Designing a minibinder for an ArsR family regulator from Nocardiopsis

Let's begin with a tryptophan. It sits in a helix late in the target's sequence, a broad aromatic ring with leucines and valines for neighbours. Our target is a DNA-binding transcriptional regulator of the ArsR family, from Nocardiopsis, and our binder is a helical protein of 92 residues.

The target sequence: MLTSEQRLSAIQRLGRALSDPTRCRLLLALLEGPDYPAGLADRLELTRQNVSNHLACLRDCGLVRTQARGRQVSYELVDASLAHALEDLLGVVWGTTQPHEPSGPQSSEGQPAEPRK

The starting binder: SSEEEIEEIIEALAEELEDMPPEIRELFEEFARALLAAIEGGDEGAEEARSILRELLQKAAREGVPEEVLFSVFGLFLMAMAEYKKKKKKKQ

This is the structural model for those sequences.
Amino acid sequence: MLTSEQRLSAIQRLGRALSDPTRCRLLLALLEGPDYPAGLADRLELTRQNVSNHLACLRDCGLVRTQARGRQVSYELVDASLAHALEDLLGVVWGTTQPHEPSGPQSSEGQPAEPRK
Amino acid sequence: SSEEEIEEIIEALAEELEDMPPEIRELFEEFARALLAAIEGGDEGAEEARSILRELLQKAAREGVPEEVLFSVFGLFLMAMAEYKKKKKKKQ
């Protein structure tokens, strides 16, 4: 169980991780599915080093995880709960169409047909 | 310091929003001012920042502010509120 100080520190690290638009672009790109640093760099028009540095920060904050693919490493959101939270934040706070959810089970599973983790 | 980092993020996000309608830019300025007051221990600043956050995010989203910038505003809020709460605990 975390103390109040540990909880505040964790919230501060999370806030810091989210407070850079470039890191948020990476999180949003990974919401669409797993990808490699090179692919993310191309999609976002960033250097591979810049992307790798931001991904390391997100991993150290506990927001993304890695999966080895031979000599390459892919990144993905740490789990479906994070993906759901990001989508809910977009839909509820920003007024997107996200609250217009299908009646299907996609919002309840870590394996939603959507995420390519 | 955390205060210096928050100020730097505020400046960066103000730049991200500089081309937005005056209403959005003014809401962000009020939000930022409230956050800065909050991290110096001001309860009124913290309460004001919380009341502004939803309106700011929703209006900015309607005006087409990129999602990554909206997330960053939320991240800034989390950083500042954590700092504010740390100072409240120290005072007690």

Nothing here is measured in a lab: every structure and every outcome comes from computation.

That tryptophan is the target's W94. The binder meets it with helices 3 and 4, and helix 4 continues across the target's stretch from L8 to L28. We compare each design with the best so far, which I'll call the reference, and mutations carry forward only when their design beats it. All mutations are in the binder.

1. Here's what L70F with A82G does to this binder: it lowers predicted affinity sharply. In the reference, these helix 4 residues rest against the target's W94 and Q12 respectively. The variant has no dependable binding pose, so we can't read new contacts. Phenylalanine may crowd the tryptophan, and glycine may loosen the helix.

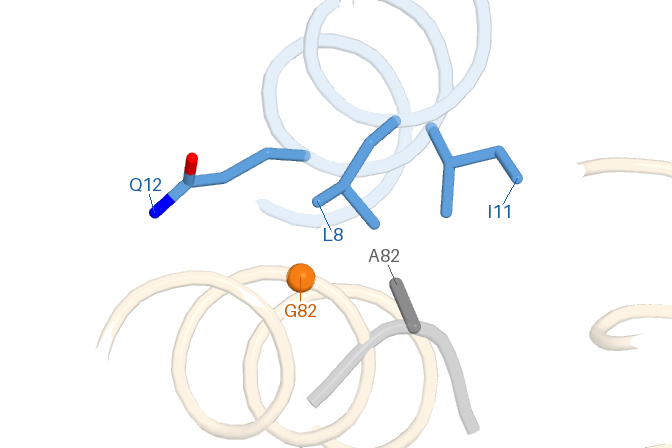
A82G beside target L8, I11 and Q12, with the old side chain gray, the new one orange and the target's residues blue. Here and below, any dashes link polar atoms that lie close in one sampled model; the text follows the consensus of the predictions, so the two can differ.

2. Under the F74I and L78I variant, interaction with the target is predicted to be disfavoured. On helix 4, F74 normally meets target L89, while L78 lies against target I11, L14 and G15. The variant can't be placed with confidence. Isoleucine is still hydrophobic, but it branches next to the backbone, so shape may be the problem.

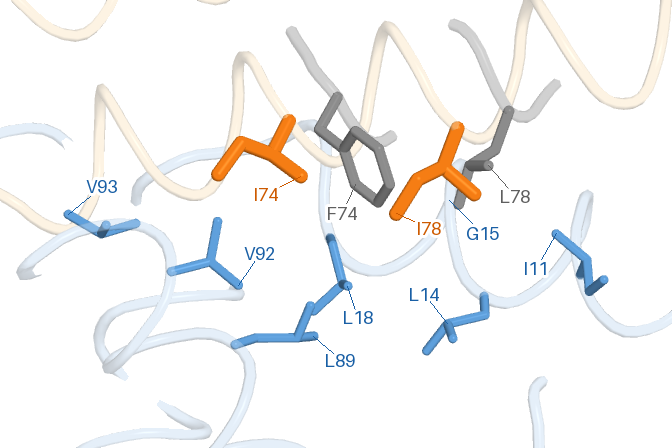
L78I and F74I with target I11, L14, G15 and L89.

3. The A61M and S72N variant's predicted affinity decreases greatly. A61, on helix 3, only grazes target W94. S72, on helix 4, hydrogen bonds to the backbone of target L18 and nestles against S19 and P21. No reliable pose emerges. Asparagine can hydrogen bond too, but it may be too large for serine's place.

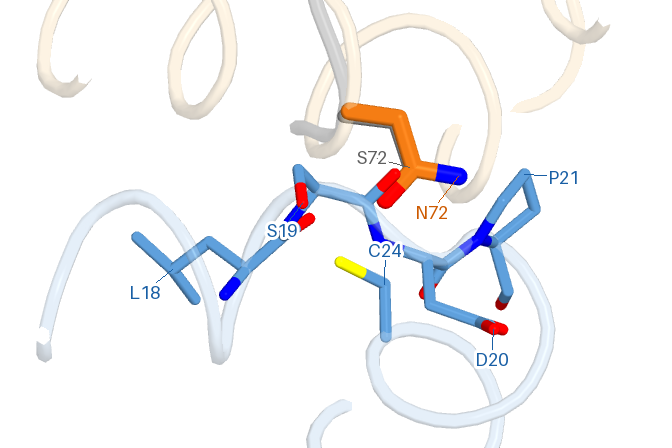
S72N laid onto the reference pose, near target L18, S19 and P21.

4. With E5Y and G75T in place, predicted binding falls steeply. E5, on helix 1, forms a salt bridge with target R16, which uncharged tyrosine cannot do. G75, on helix 4, skims target G15, L18 and S19. The variant's placement is uncertain, but glycine facing glycine suggests helices too close to admit threonine.

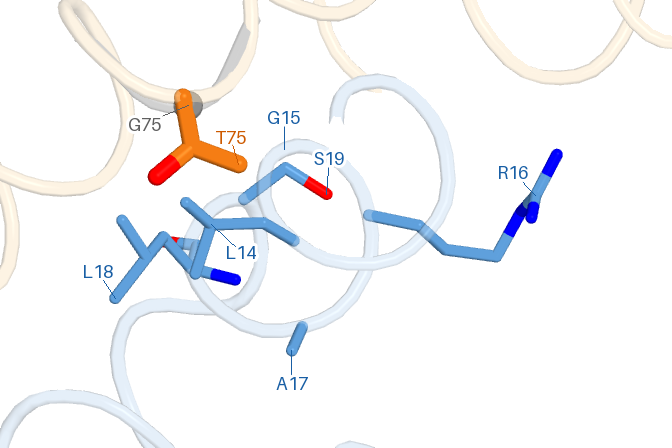
G75T laid onto the reference pose, near target G15, L18 and S19.

5. Introduced into the binder, Q58Y and G75Y give a predicted affinity that is badly compromised. Q58, on helix 3, just brushes target V93 and W94, and tyrosine at 75 brings a whole ring to the close approach we just saw. We get no trustworthy complex. Crowding at 75 would fit both designs, though each includes another mutation.

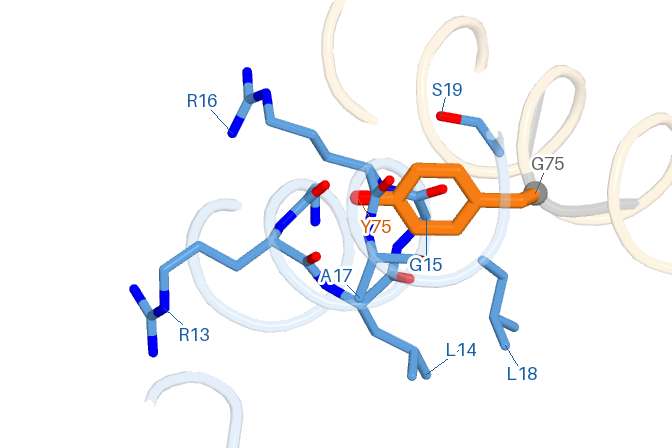
G75Y laid onto the reference pose, along the target's stretch from Q12 to S19.

6. Here's what M79Y with A82L does: it lowers predicted affinity a great deal. On helix 4, flexible M79 lies over target G15 and R16, and small A82 faces Q12. The model can't settle on a pose for the variant. Both replacements add bulk along the same face, which could hold the helices apart.

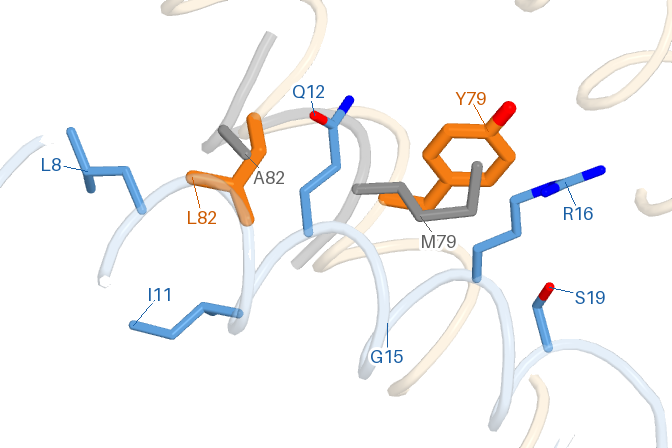
M79Y and A82L facing target Q12, G15 and R16.

7. Under the I9R and E68G variant, interaction is predicted to be strongly disfavoured. I9, on helix 1, touches target S19, and E68, on helix 4, lies against target P21, C24 and R25. The new contacts are unknown because the pose is doubtful. Losing an acid and adding an arginine plausibly suits this arginine-bearing surface poorly.

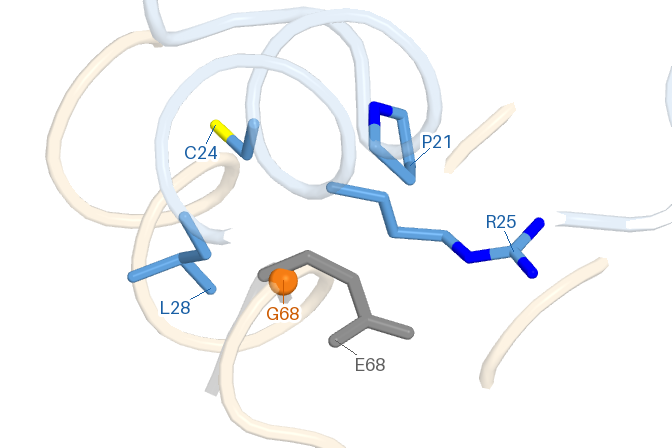
E68G beside target P21, C24 and R25.

8. The E68I and L76R variant's predicted affinity decreases sharply. Isoleucine keeps some bulk at 68 but gives up the negative charge near target R25. Arginine replaces a helix 4 leucine that lightly touches target G15 and S19. With no convincing pose, I can only note that the binder again becomes more positive.

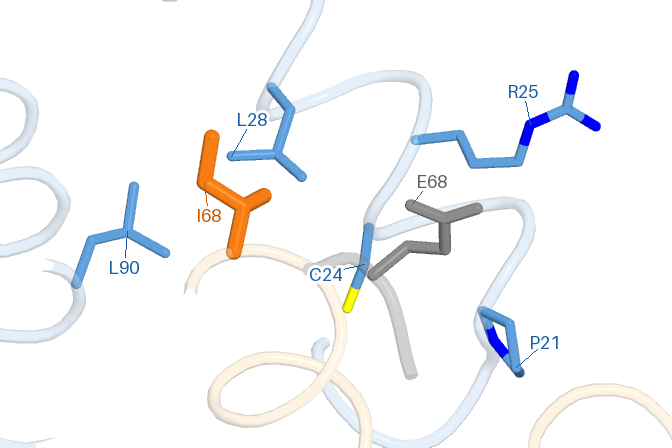
E68I laid onto the reference pose, near target P21, C24 and R25.

9. With E5P and A82K in place, predicted binding falls a long way. Proline removes the charge that pairs with target R16 and may distort helix 1. Lysine puts a long, charged chain where alanine sits against target Q12. Either could matter, and the model offers no firm arrangement to help us choose.

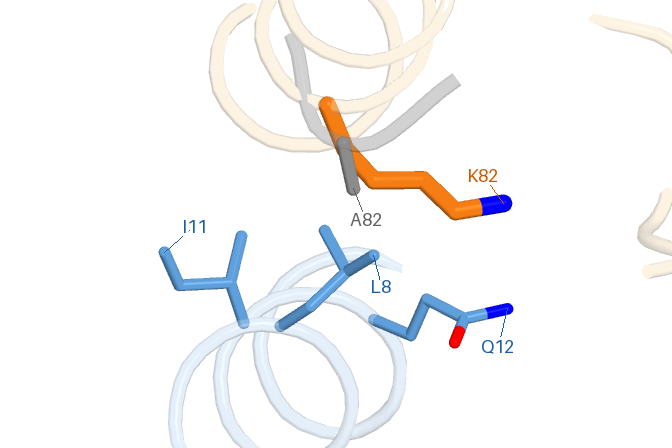
A82K beside target L8, I11 and Q12.

10. Introduced together, F71Y and S72K give a predicted affinity that is severely compromised. F71, on helix 4, occupies a hydrophobic pocket lined by target C24, L28, L86, L89, L90 and W94. The variant finds no secure pose. Tyrosine's hydroxyl may be costly to bury, and lysine is unlikely to reproduce serine's short reach to the backbone of target L18.

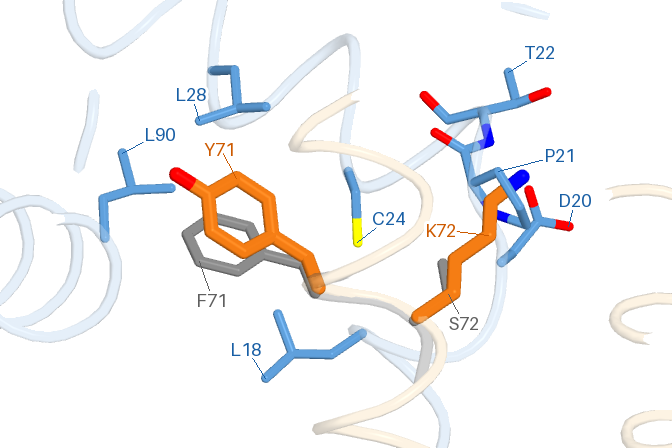
F71Y and S72K laid onto the reference pose, near target L18, P21, C24, L28 and L90.

11. Here's what E67D with A82G does: it lowers predicted affinity. This time we can read the contacts. D67, on helix 4, keeps glutamate's contact with target L90 and adds a hydrogen bond to W94, while G82 almost loses touch with target Q12. So a new hydrogen bond doesn't guarantee a gain. The drop is milder than in design 1, hinting that L70F contributes to the loss there.

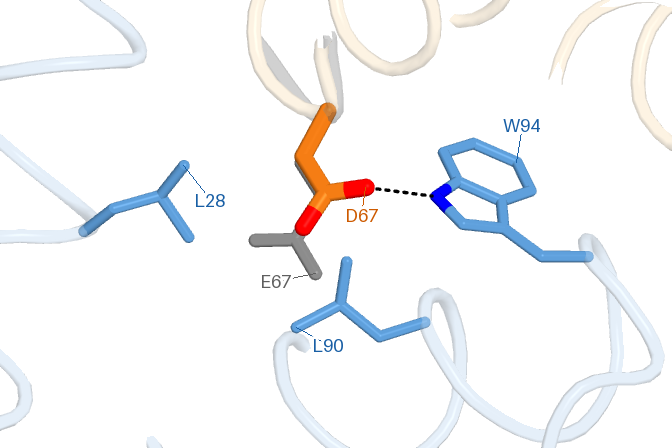
E67D with target L28, L90 and W94.

12. Under the I9L and L76K variant, interaction is expected to be heavily disfavoured. Both original residues sit by target S19, I9 closely and L76 loosely, and the variant's pose is unresolved. Leucine for isoleucine is a modest change, so I suspect the lysine, which echoes the positive charge at 76 in design 8. Neither design isolates that charge.

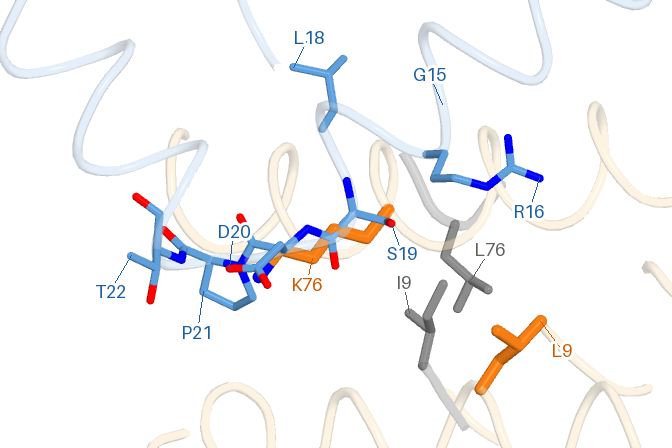
L76K and I9L laid onto the reference pose, near target G15, R16 and S19.

13. The L70P and S72I variant's predicted affinity decreases greatly. Proline replaces the leucine against target W94 and is likely to kink helix 4. Isoleucine has no hydroxyl to offer the backbone of target L18. No credible complex results, as with the other designs that replace S72.

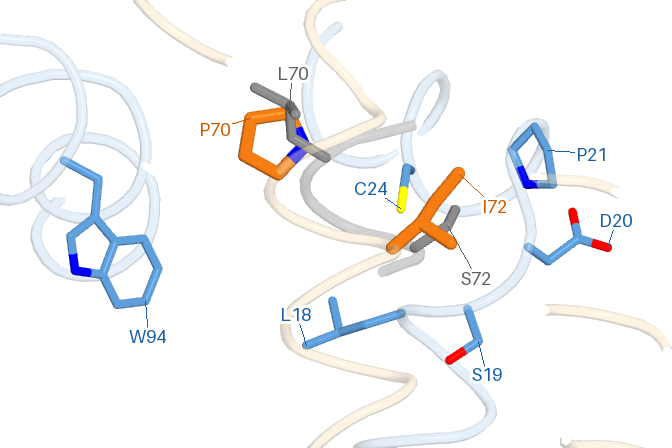
S72I and L70P with target L18, S19, P21 and W94.

14. With E16Q and F71A in place, predicted binding falls. On helix 1, residue 16 goes from a faint touch on target P21 to no lasting contact. Alanine at 71 reaches only target C24, leaving the pocket's leucines and W94 behind. An underfilled pocket is the natural inference.

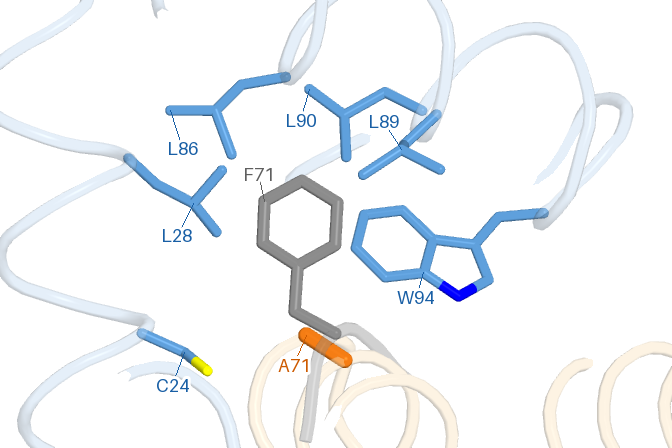
F71A among target C24, L28, L86, L89, L90 and W94.

15. Introduced into the binder, F71L and K90A give a predicted affinity that is greatly improved. L71 keeps target C24, L28, L89 and L90 but lets go of L86 and W94, while the binder's L13 now meets target P21. Position 90, on helix 4, has no persistent target contact before or after. Leucine may fill the pocket while letting the binder seat more comfortably, but contacts alone don't explain the gain, and K90A could contribute. This design becomes the reference.

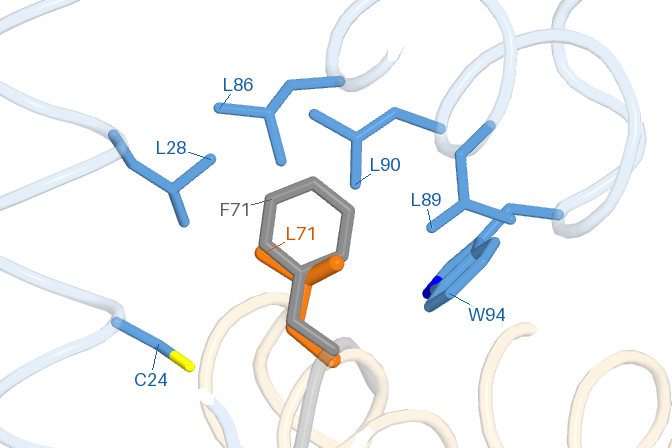
F71L among target C24, L28, L86, L89, L90 and W94.

16. Here's what E83M with K89L does to this binder: it raises predicted affinity. Late in helix 4, E83 and K89 only graze target Q12 and S4, respectively. Now M83 lies against Q12, and the binder's L89 against S4 and L8. Nonpolar side chains seem to suit this end, though we can't divide the credit. Elsewhere, A82 gains target I11, K86 hydrogen bonds to target S9, L71 trades target L90 for L18, and L78 loses target G15. This is our new reference.

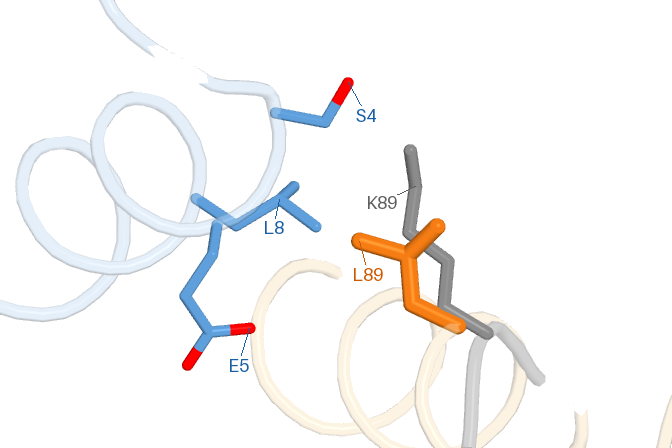
K89L beside target S4, E5 and L8.

17. Under the L57F and M79E variant, interaction is predicted to be strongly disfavoured. On helix 3, L57 covers target V93 and W94, but F57 makes no stable target contact. E79 keeps target R16 and loses G15. The binder's S72 and L76 gain contacts with target D20 and S19, yet helix 1 loses both the salt bridge from E5 to target R16 and the contact from I9 to target S19. Perhaps the new glutamate displaces E5, or the ring shifts the binder. The reference stands.

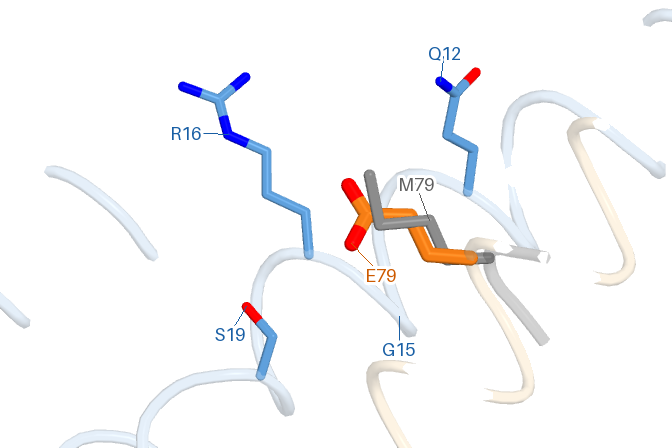
M79E with target Q12, G15, R16 and S19.

Our best design, then, is number 16, carrying F71L, E83M, K89L and K90A. Its interface is modelled with confidence, and it is predicted to bind far better than the start.

The final binder: SSEEEIEEIIEALAEELEDMPPEIRELFEEFARALLAAIEGGDEGAEEARSILRELLQKAAREGVPEEVLLSVFGLFLMAMAMYKKKKLAKQ

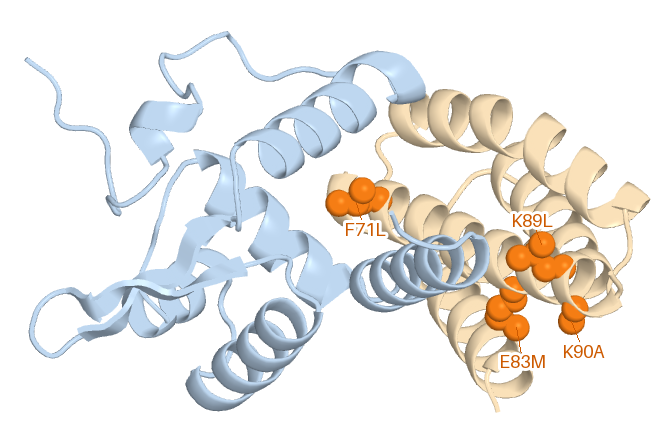
The whole final complex, with the target pale blue, the binder pale orange and the side chains that differ from the start as orange spheres.

So what does this target want? Mutations always come in pairs here, so preferences at single positions are inferences. The predictions favour a long helix 4 with a closely fitted, mostly hydrophobic face. At binder position 71 they favour leucine, which in the final model meets target L18, C24 and L86, over designs with alanine, phenylalanine or tyrosine. They favour keeping leucines at 57 and 70 against target W94, F74 against target L89, and L78 against target I11 and L14.

In the middle, they favour small residues: S72 for its hydrogen bond to the backbone of target L18, and G75, whose backbone, like that of L76, hydrogen bonds to target S19. Further along, they favour flexible M79, compact A82, and nonpolar M83 and L89 against the target's first helix, with K86 supplying hydrogen bonds to target S9 and Q12. The binder's acidic E5 and E68 are best kept by target R16 and R25.

Finally, the predictions argue against added bulk at 72, 75 and 82, aromatic rings at 57 and 70, positive charges at 9 and 76, a negative charge at 79, and new prolines or glycines in the contacting helices.